# Side-chain variants of a minibinder against a Sphingomonadaceae type VI secretion protein

Target sequence: MTARLFGKLPAHGDFVARGCSGEERAALDSWLTESMEQAQRHFGAAFAERFDIAQPWIGEGLGVSGIIAASQDAAGRRYPLILLGAQRDGLDDLAYAAIAERWDADRVVEALGPGASGPVTRWSPLDGREARDDAFPLDIVTAMLSDTVA

Starting binder sequence: SREALIERAIELWDAAMREDPERGRDALSNLGWGRDSFPKMSEGSLRAMIRYLERLLRRIREAAQ

Here is the predicted structure of the unmutated complex.
């Protein structure tokens, strides 16, 4: 079972997907696009600066672990990265490395290891303070960007 | 303290850039995960960044063996 990846990576010139069905890709795309639009409306001129320093959030569900990170493509177009796999350990380091060190999607999927088919049911920041008990919280990007100091 | 976390993150960043300048060049392509952004991060975000930077520096040093 292949780990799932969707979104943007700096090593790629456009959206990337691995291990996702067409329906799952469409659901993720709709959720993240709406979440990005909400955050853009919420932060206005401050959106870009806050997005660029936002830290990842961890996703958890039955038998699945995930991470959402603020990312961009090779042209600098902003969009989140979603990684879903069976293992929680090292997921934050992997997301940082994938983006900061410009790993391609195949390398990221290989490093994710075992895949998982279950849905994420809870997203929380790395410090664990405030979570969203939802698979697709509409305010996820707004919440991620609210953890910055103006 | 938050200022201590900022200083620690800067120390790790500078060490990584010094010990592997090619990796530092890759890091500069990040959205904003450079040392100029650390003062803008919360304590939680700084702790996460420090953990990543510590692991990055370890990987750089292991590769240099």
């Amino acid at each position: 079972m292949t780990a799932r990846l969707f979104g943007k990576l700096p090593a790629h010139g456009d959206f990337v997907a691995r291990g996702c069905s067409g329906e799952e890709r469409a659901a993720l795309d709709s959720w993240l696009t709406e979440s990005m639009e909400q955050a853009q409306r919420h932060f206005g001129a401050a959106f870009a600066e806050r997005f660029d320093i936002a830290q990842p959030w961890i996703g958890e569900g039955l038998g699945v672990s995930g991470i959402i990170a603020a990312s961009q493509d090779a042209a600098g177009r902003r969009y989140p990265l979603i990684l879903l796999g069976a293992q929680r350990d090292g997921l934050d380091d992997l997301a940082y490395a994938a983006i900061a060190e410009r790993w391609d999607a195949d390398r990221v999927v290989e490093a994710l290891g075992p895949g998982a088919s279950g849905p994420v049911t809870r997203w929380s920041p790395l410090d664990g303070r405030e979570a969203r008990d939802d698979a697709f919280p509409l305010d996820i990007v707004t919440a991620m960007l609210s953890d910055t100091v103006a | 303290s938050r200022e201590a976390l900022i200083e620690r993150a800067i120390e790790l960043w500078d060490a990584a850039m010094r010990e592997d300048p090619e990796r530092g060049r890759d890091a500069l392509s990040n959205l904003g995960w450079g040392r100029d952004s650390f003062p803008k991060m919360s304590e939680g975000s700084l702790r996460a960044m420090i953990r990543y930077l510590e692991r990055l520096l370890r990987r750089i040093r292991e590769a240099a063996q």

The target is a type VI secretion protein from Sphingomonadaceae, possibly a single domain of it. Its site includes a hydrophobic helical face (Tyr96, Ala97, Ile99 and Ala100) flanked by the acidic Asp93 and Glu101, and a neighboring surface formed by Glu49, Asp52, Ile53 and Gln55. The 65-residue starting binder lays helices 2 and 4 across this site, with its Ala48, Met49 and Tyr52 against target Tyr96.

All structures and outcomes here come from a computational model, and none is measured in the laboratory. Mutations are always in the binder, and each variant is compared with the baseline, the best design up to that point.

## Helix 4 and the surroundings of target Tyr96

Variant 1, Ala48→Phe, is predicted to weaken binding. The alanine rests against target Tyr96, whereas the phenylalanine variant cannot be placed on the target with confidence. The ring may lack room in this arrangement, but there are no reliable contacts to confirm that.

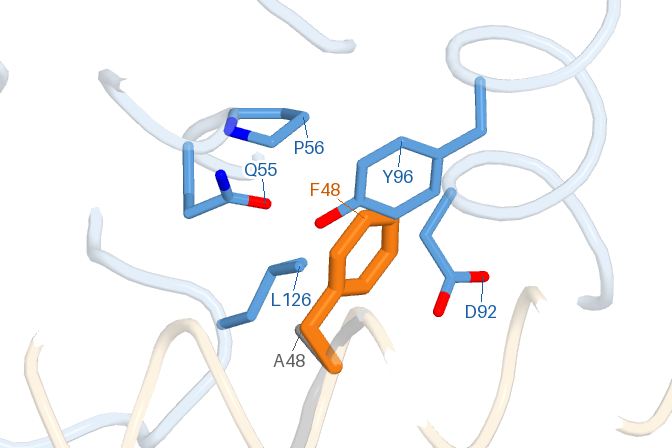
Ala48→Phe laid onto the baseline pose, with the old side chain in gray, the new one in orange, and target Gln55, Pro56, Asp92, Tyr96 and Leu126 in blue. Each close-up shows one of several predicted models, with close polar atoms joined by dashes; the text goes by what most predictions agree on, which may be fewer bonds.

Variant 2, Ser45→Gln, leaves predicted binding about the same. Serine touches target Gln55, and the longer glutamine keeps that contact while reaching target Asp147. The extra reach brings no clear benefit, and the starting design remains the baseline.

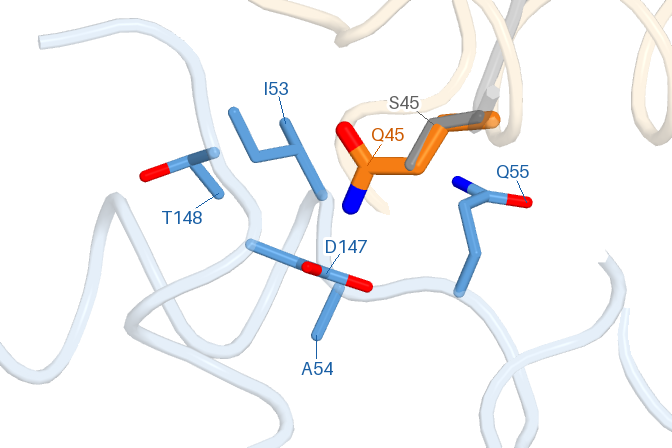
Ser45→Gln beside target Ile53, Gln55 and Asp147.

Variant 3 combines Ala48→Phe with Arg59→Lys and is a poorer predicted binder. In the baseline, binder Arg59 forms salt bridges with target Asp93 and Glu101. Lysine preserves the charge, but the model again finds no dependable placement. The resemblance to variant 1 suggests that the phenylalanine is enough to cause this, leaving the effect of lysine unknown.

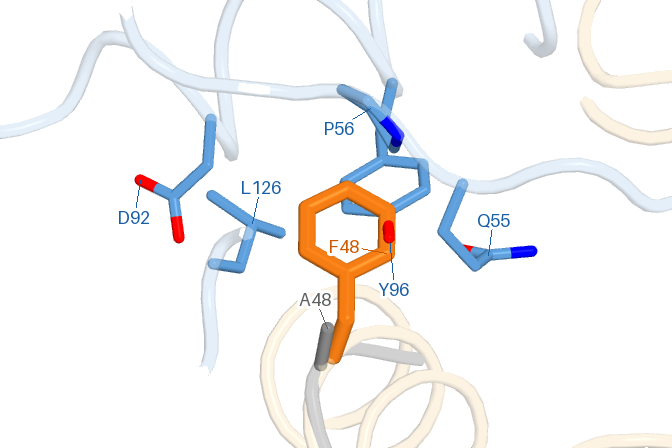
Ala48→Phe from variant 3 laid onto the baseline pose, near target Gln55, Tyr96 and Leu126.

In variant 4, Trp33→Ile makes little difference to predicted binding and is not kept. The loop tryptophan lies against target Tyr96 and Ile99, while isoleucine only grazes target Asp52, Ile53 and Gln55. Binder Leu31 meanwhile leaves target Ser71 and Gln72 for Tyr96 and Ala100, which may compensate by covering the same hydrophobic face.

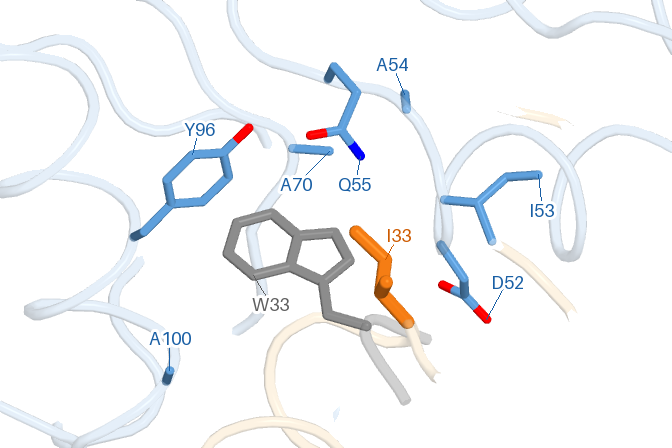
Trp33→Ile among target Asp52, Ile53, Gln55 and Tyr96.

Variant 5, with Ser45→Gln and Tyr52→Gln, is predicted to strengthen binding and becomes the baseline. The binder's tyrosine spans target Tyr96, Ala97 and Ala100 and hydrogen-bonds to target Glu101. Its smaller replacement stays against target Tyr96 and directs its amide to target Asp93, while position 45 still touches target Gln55.

The binder also shifts: its Asp26 pairs with target Arg102, its Asn30 meets target Pro10, and its Leu31 moves from target Ser71 and Gln72 onto Tyr96. Since Ser45→Gln alone is neutral, the gain probably depends on Tyr52→Gln, either by itself or in combination.

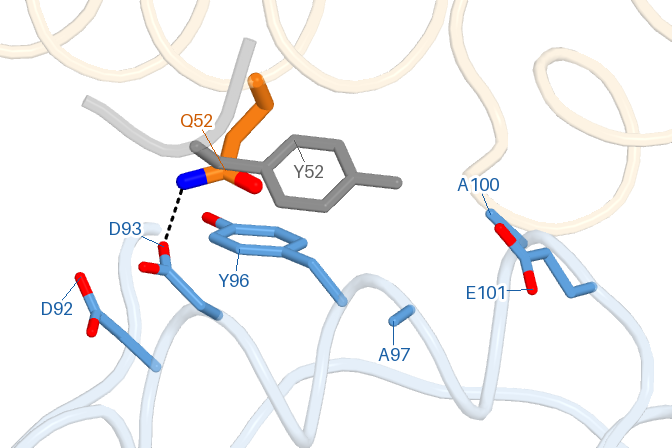
Tyr52→Gln facing target Asp93, Tyr96, Ala97, Ala100 and Glu101.

Variant 6 adds Arg23→Phe and Ala48→Phe, giving a far better predicted binder, and both mutations are carried forward. Neither old residue has a steady target contact in the baseline. Binder Phe23 now leans on target Glu101, and binder Phe48 settles among target Gln55, Pro56, Asp92, Tyr96 and Leu126, where proline, tyrosine and leucine offer good surfaces for a flat ring. Hydrogen bonds appear from binder Ser42 to target Asp147 and from binder Gln45 to the backbone of target Ile53, although polar links to target Arg102 are lost.

The contrast with variants 1 and 3 suggests that the shifted pose makes room for Phe48. Phe23 arrives with it, however, so neither can be given sole credit.

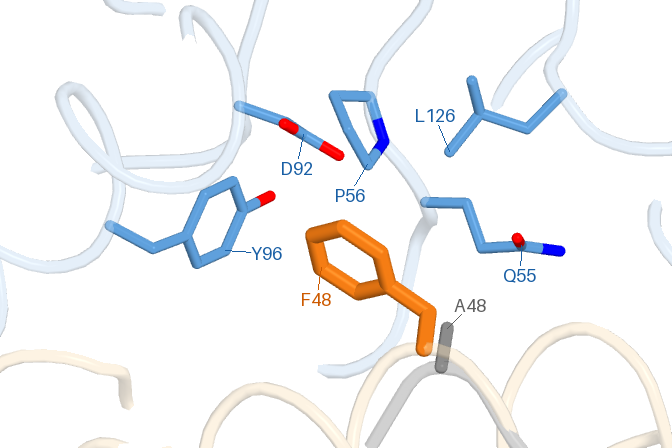
Ala48→Phe among target Gln55, Pro56, Asp92, Tyr96 and Leu126.

## The target Ile53 surface and the pocket beside it

Variant 7, Met41→Ile, is predicted to weaken binding greatly. The loop methionine lies against target Ile53, and with isoleucine the model gives no trustworthy complex. Both residues are hydrophobic, so shape is a plausible cause: isoleucine branches next to the backbone and may not fit where flexible methionine does.

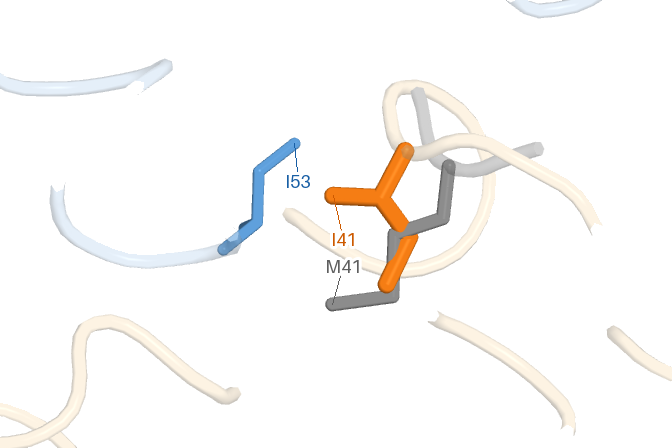
Met41→Ile laid onto the baseline pose, next to target Ile53.

Variant 8 pairs Leu31→Phe with Phe48→Ile and is a far poorer predicted binder. Binder Leu31 covers target Tyr96, Ile99 and Ala100, whereas phenylalanine keeps only Ile99 of these and turns toward target Ala70, Ser71 and Gln72. Binder Ile48 touches target Gln55, Leu126 and Asp127 but gives up Pro56, Asp92 and Tyr96. Both positions thus withdraw from target Tyr96, and either could account for the decline.

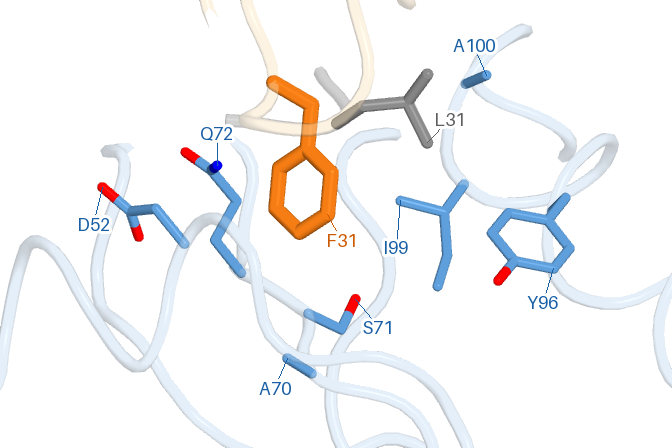
Leu31→Phe with target Ala70, Ser71, Gln72, Tyr96, Ile99 and Ala100.

In variant 9, Gln45→Leu and Phe48→Arg together weaken predicted binding sharply. Leucine still meets target Ile53 and Gln55, but cannot make glutamine's hydrogen bond to the target backbone and no longer reaches target Asp147. Arginine hydrogen-bonds to target Gln55 and touches target Tyr96 and Leu126, while losing Pro56 and Asp92. The missing backbone bond and a charge in a partly nonpolar pocket may both contribute.

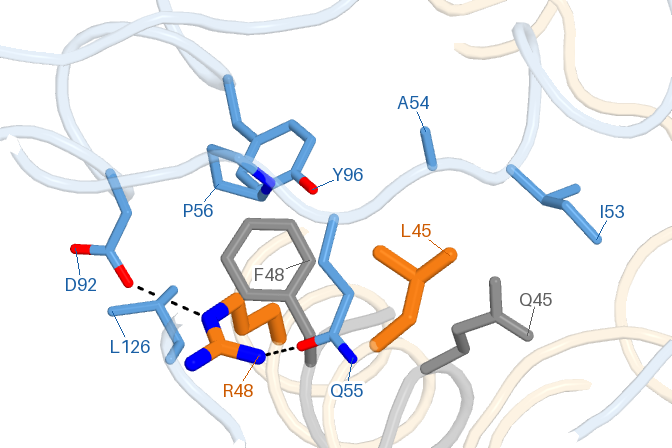
Phe48→Arg and Gln45→Leu near target Ile53, Gln55, Pro56, Tyr96 and Leu126.

Variant 10 carries Ser37→Asn and Gln52→Met, and its predicted binding is much weaker. Asparagine makes fuller contact with target Ile53 than serine does. Methionine lies against target Asp93 and Tyr96 but lacks the amide through which binder Gln52 bonds to that aspartate. Depriving the carboxylate of this partner is a plausible cost, though neither mutation is tested alone.

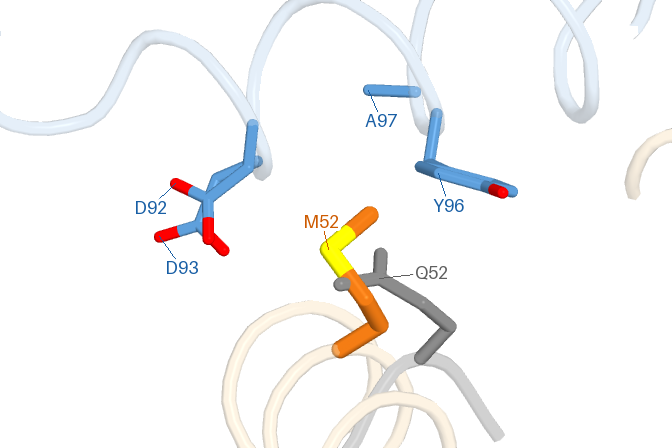
Gln52→Met beside target Asp92, Asp93, Tyr96 and Ala97.

Variant 11, Met49→Ala, is a better predicted binder and becomes the baseline. Methionine touches target Ile53, while alanine makes no persistent target contact. Elsewhere, binder Asp26 regains its salt bridge to target Arg102 and binder Asn30 its hydrogen bond to the same residue, as binder Trp33 leaves target Tyr96. The benefit therefore seems indirect, perhaps because less bulk lets helix 2 sit more favorably.

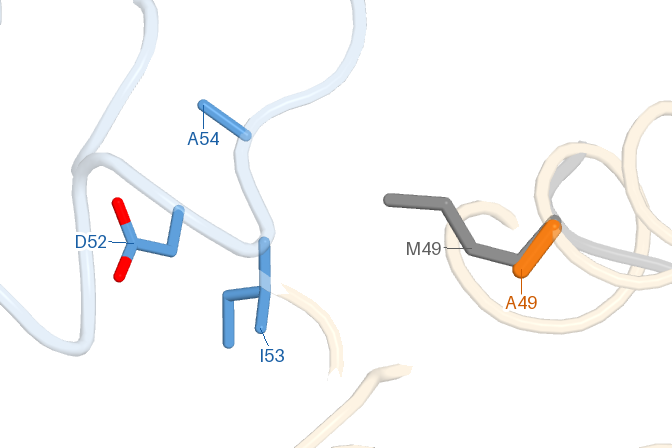
Met49→Ala opposite target Asp52, Ile53 and Ala54.

Variant 12, with Trp33→Gln and Phe48→Ile, is predicted to weaken binding by a large margin. Glutamine preserves tryptophan's hydrogen bond to the backbone of target Asp52, but isoleucine again misses target Pro56, Asp92 and Tyr96. The salt bridge to target Arg102 disappears, and binder Arg59 approaches the like-charged target Arg107. Together with variant 8, this suggests that isoleucine fills the pocket poorly, although a second mutation accompanies it each time.

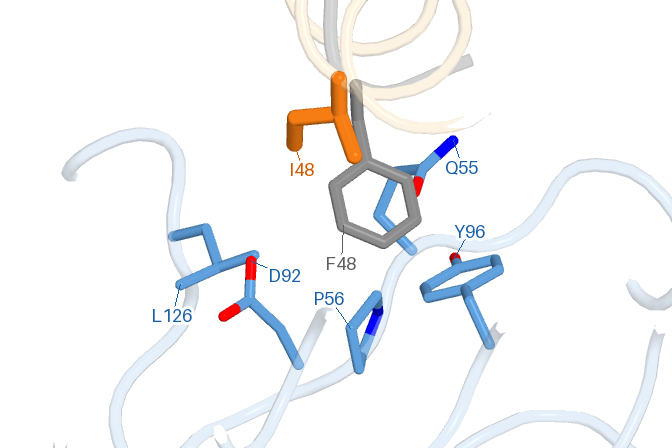
Phe48→Ile among target Gln55, Pro56, Asp92, Tyr96 and Leu126.

## The rim and the central helical contacts

With Arg2→Met, variant 13 shows essentially unchanged predicted binding and is not retained. The arginine in helix 1 touches target Val149, whereas methionine finds no steady partner. The hydrogen bond from binder Asn30 to target Arg102 also goes, so neither contact appears essential.

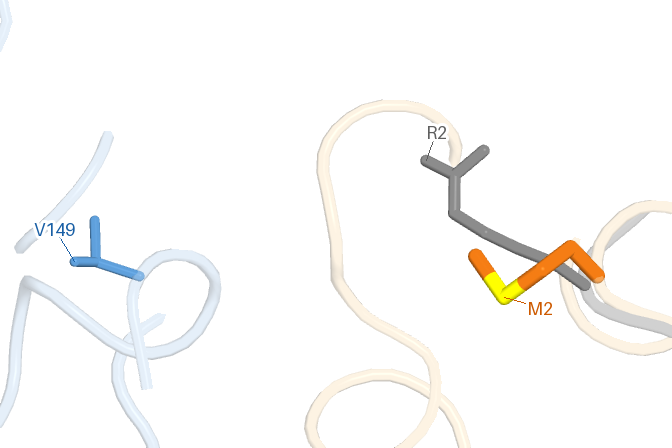
Arg2→Met near target Val149.

Variant 14 introduces Ala27→Ile and Leu31→Phe into helix 2 and is a much poorer predicted binder. The local partners stay the same: target Ala100 for position 27, and target Tyr96, Ile99 and Ala100 for position 31. Along the helix, however, binder Phe23 loses target Glu101 and binder Asp26 loses target Arg102. Binder Arg59 also nears target Arg107. The larger side chains may wedge part of helix 2 away, though their separate effects are unresolved.

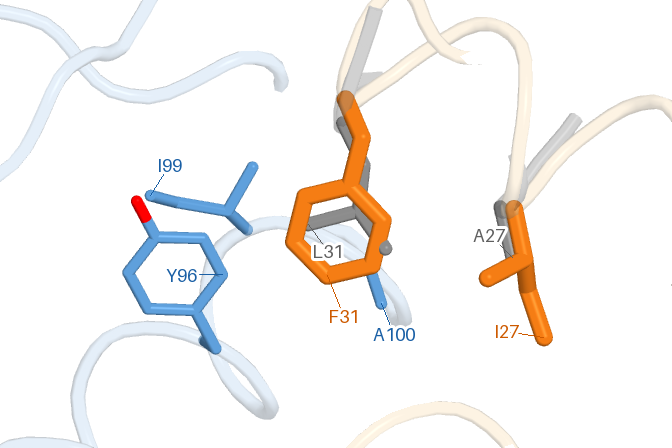
Leu31→Phe and Ala27→Ile facing target Tyr96, Ile99 and Ala100.

Variant 15, Ser37→Met, is about level with the baseline in predicted binding and is set aside. The serine in helix 3 only brushes target Ile53, while methionine lies against target Glu49 and Ile53. A hydrogen bond from the backbone of binder Gly44 to target Gln55 is lost, possibly offsetting the added packing.

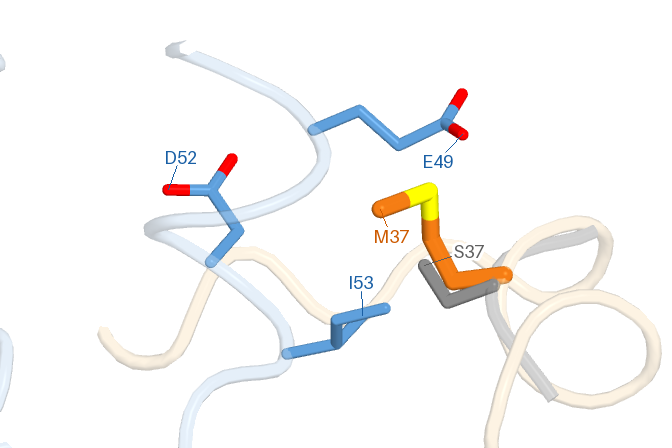
Ser37→Met beside target Glu49, Asp52 and Ile53.

In variant 16, Arg55→Asn has no clear effect on predicted binding, and the baseline stands. Arginine's packing against target Asp93 gives way to a hydrogen bond with the same residue. Binder Asp26 and Asn30 also lose their polar links to target Arg102, which cautions against explaining variant 11 by those links alone.

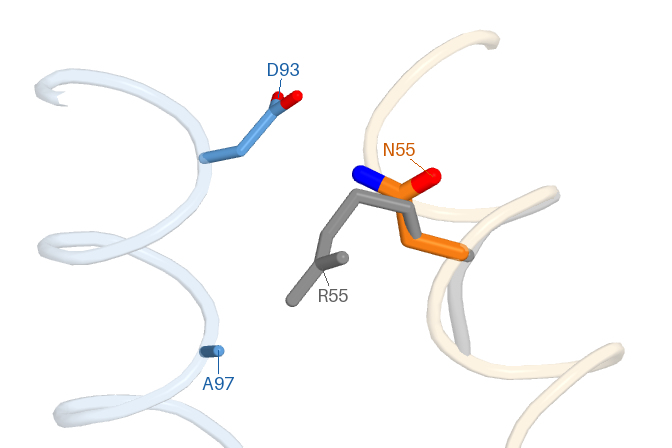
Arg55→Asn next to target Asp93 and Ala97.

Variant 17, combining Trp33→Arg and Ser37→Thr, is predicted to weaken binding. Arginine loses the hydrogen bond to the backbone of target Asp52 and only skims that residue and target Tyr96. Threonine makes fuller contact with target Ile53, while binder Gly44 loses its bond to target Gln55. Other mutations at both positions are tolerated, and variant 15 loses the same Gly44 bond, so the contacts do not identify a clear cause.

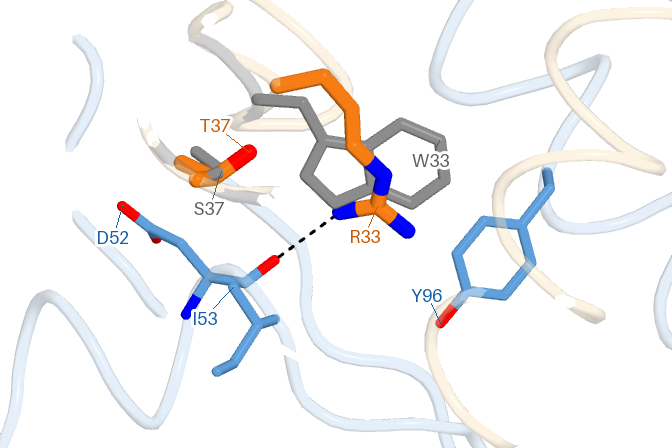
Trp33→Arg and Ser37→Thr with target Asp52, Ile53 and Tyr96.

Variant 18 joins Gln45→Val to Phe48→Trp and yields a poorer predicted binder. Valine touches only target Gln55, giving up target Asp147 and the backbone bond to target Ile53. Tryptophan retains the pocket contacts except target Asp92, and the salt bridge to target Arg102 is lost. Keeping an aromatic ring may explain why the decline is milder than with isoleucine or arginine at position 48, but the accompanying mutations differ.

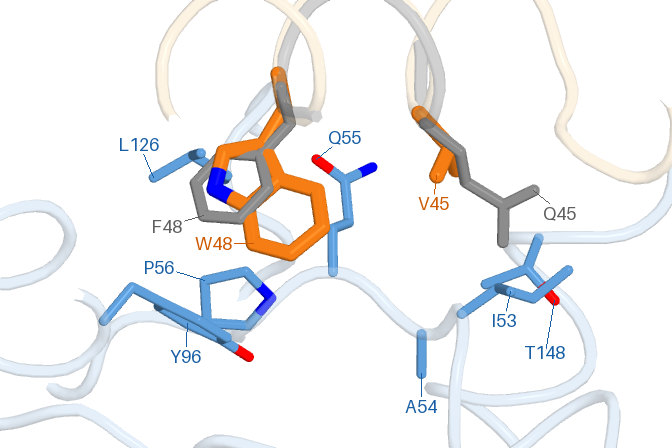
Phe48→Trp and Gln45→Val near target Ile53, Gln55, Pro56, Tyr96 and Leu126.

## The interface as a whole

The best design is variant 11, a far better predicted binder than the start, with a confidently modelled interface. It carries Arg23→Phe, Ser45→Gln, Ala48→Phe, Met49→Ala and Tyr52→Gln.

Final binder sequence: SREALIERAIELWDAAMREDPEFGRDALSNLGWGRDSFPKMSEGQLRFAIRQLERLLRRIREAAQ

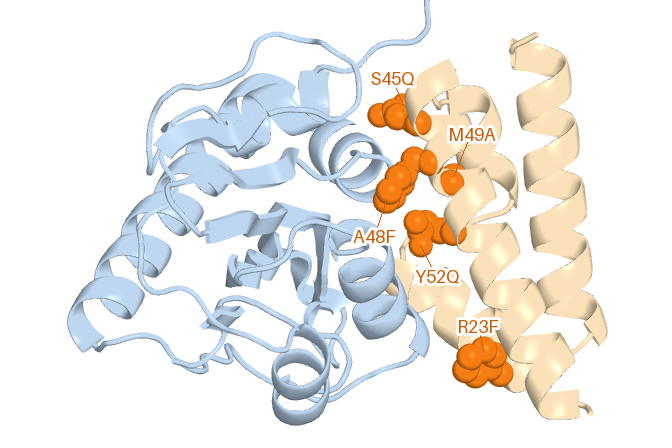
The whole final complex, with the target in pale blue, the binder in pale orange and the side chains that differ from the start as orange spheres.

The predictions favor a binder that surrounds target Tyr96 with well-fitted hydrophobic side chains: phenylalanine at position 48 in the pocket by target Pro56 and Leu126, and leucine at 31 over target Ile99 and Ala100. They favor glutamines at binder positions 45 and 52, which hydrogen-bond to the backbone of target Ile53 and to target Asp93, respectively. These preferences rest largely on paired mutations, and Phe48 is favorable only in designs that also carry those glutamines and Phe23. Single mutations support methionine over isoleucine at 41 and alanine over methionine at 49.

Binder positions 2, 33, 37 and 55 each tolerate a substitution without predicted gain. The predictions disfavor a β-branched isoleucine at 41 and, less certainly, added bulk at 27 and 31 together, isoleucine or arginine at 48, and nonpolar replacements for the glutamines at 45 and 52. Overall they favor a close fit around target Tyr96 with hydrogen-bonding partners at its polar edges, even where that calls for a smaller side chain.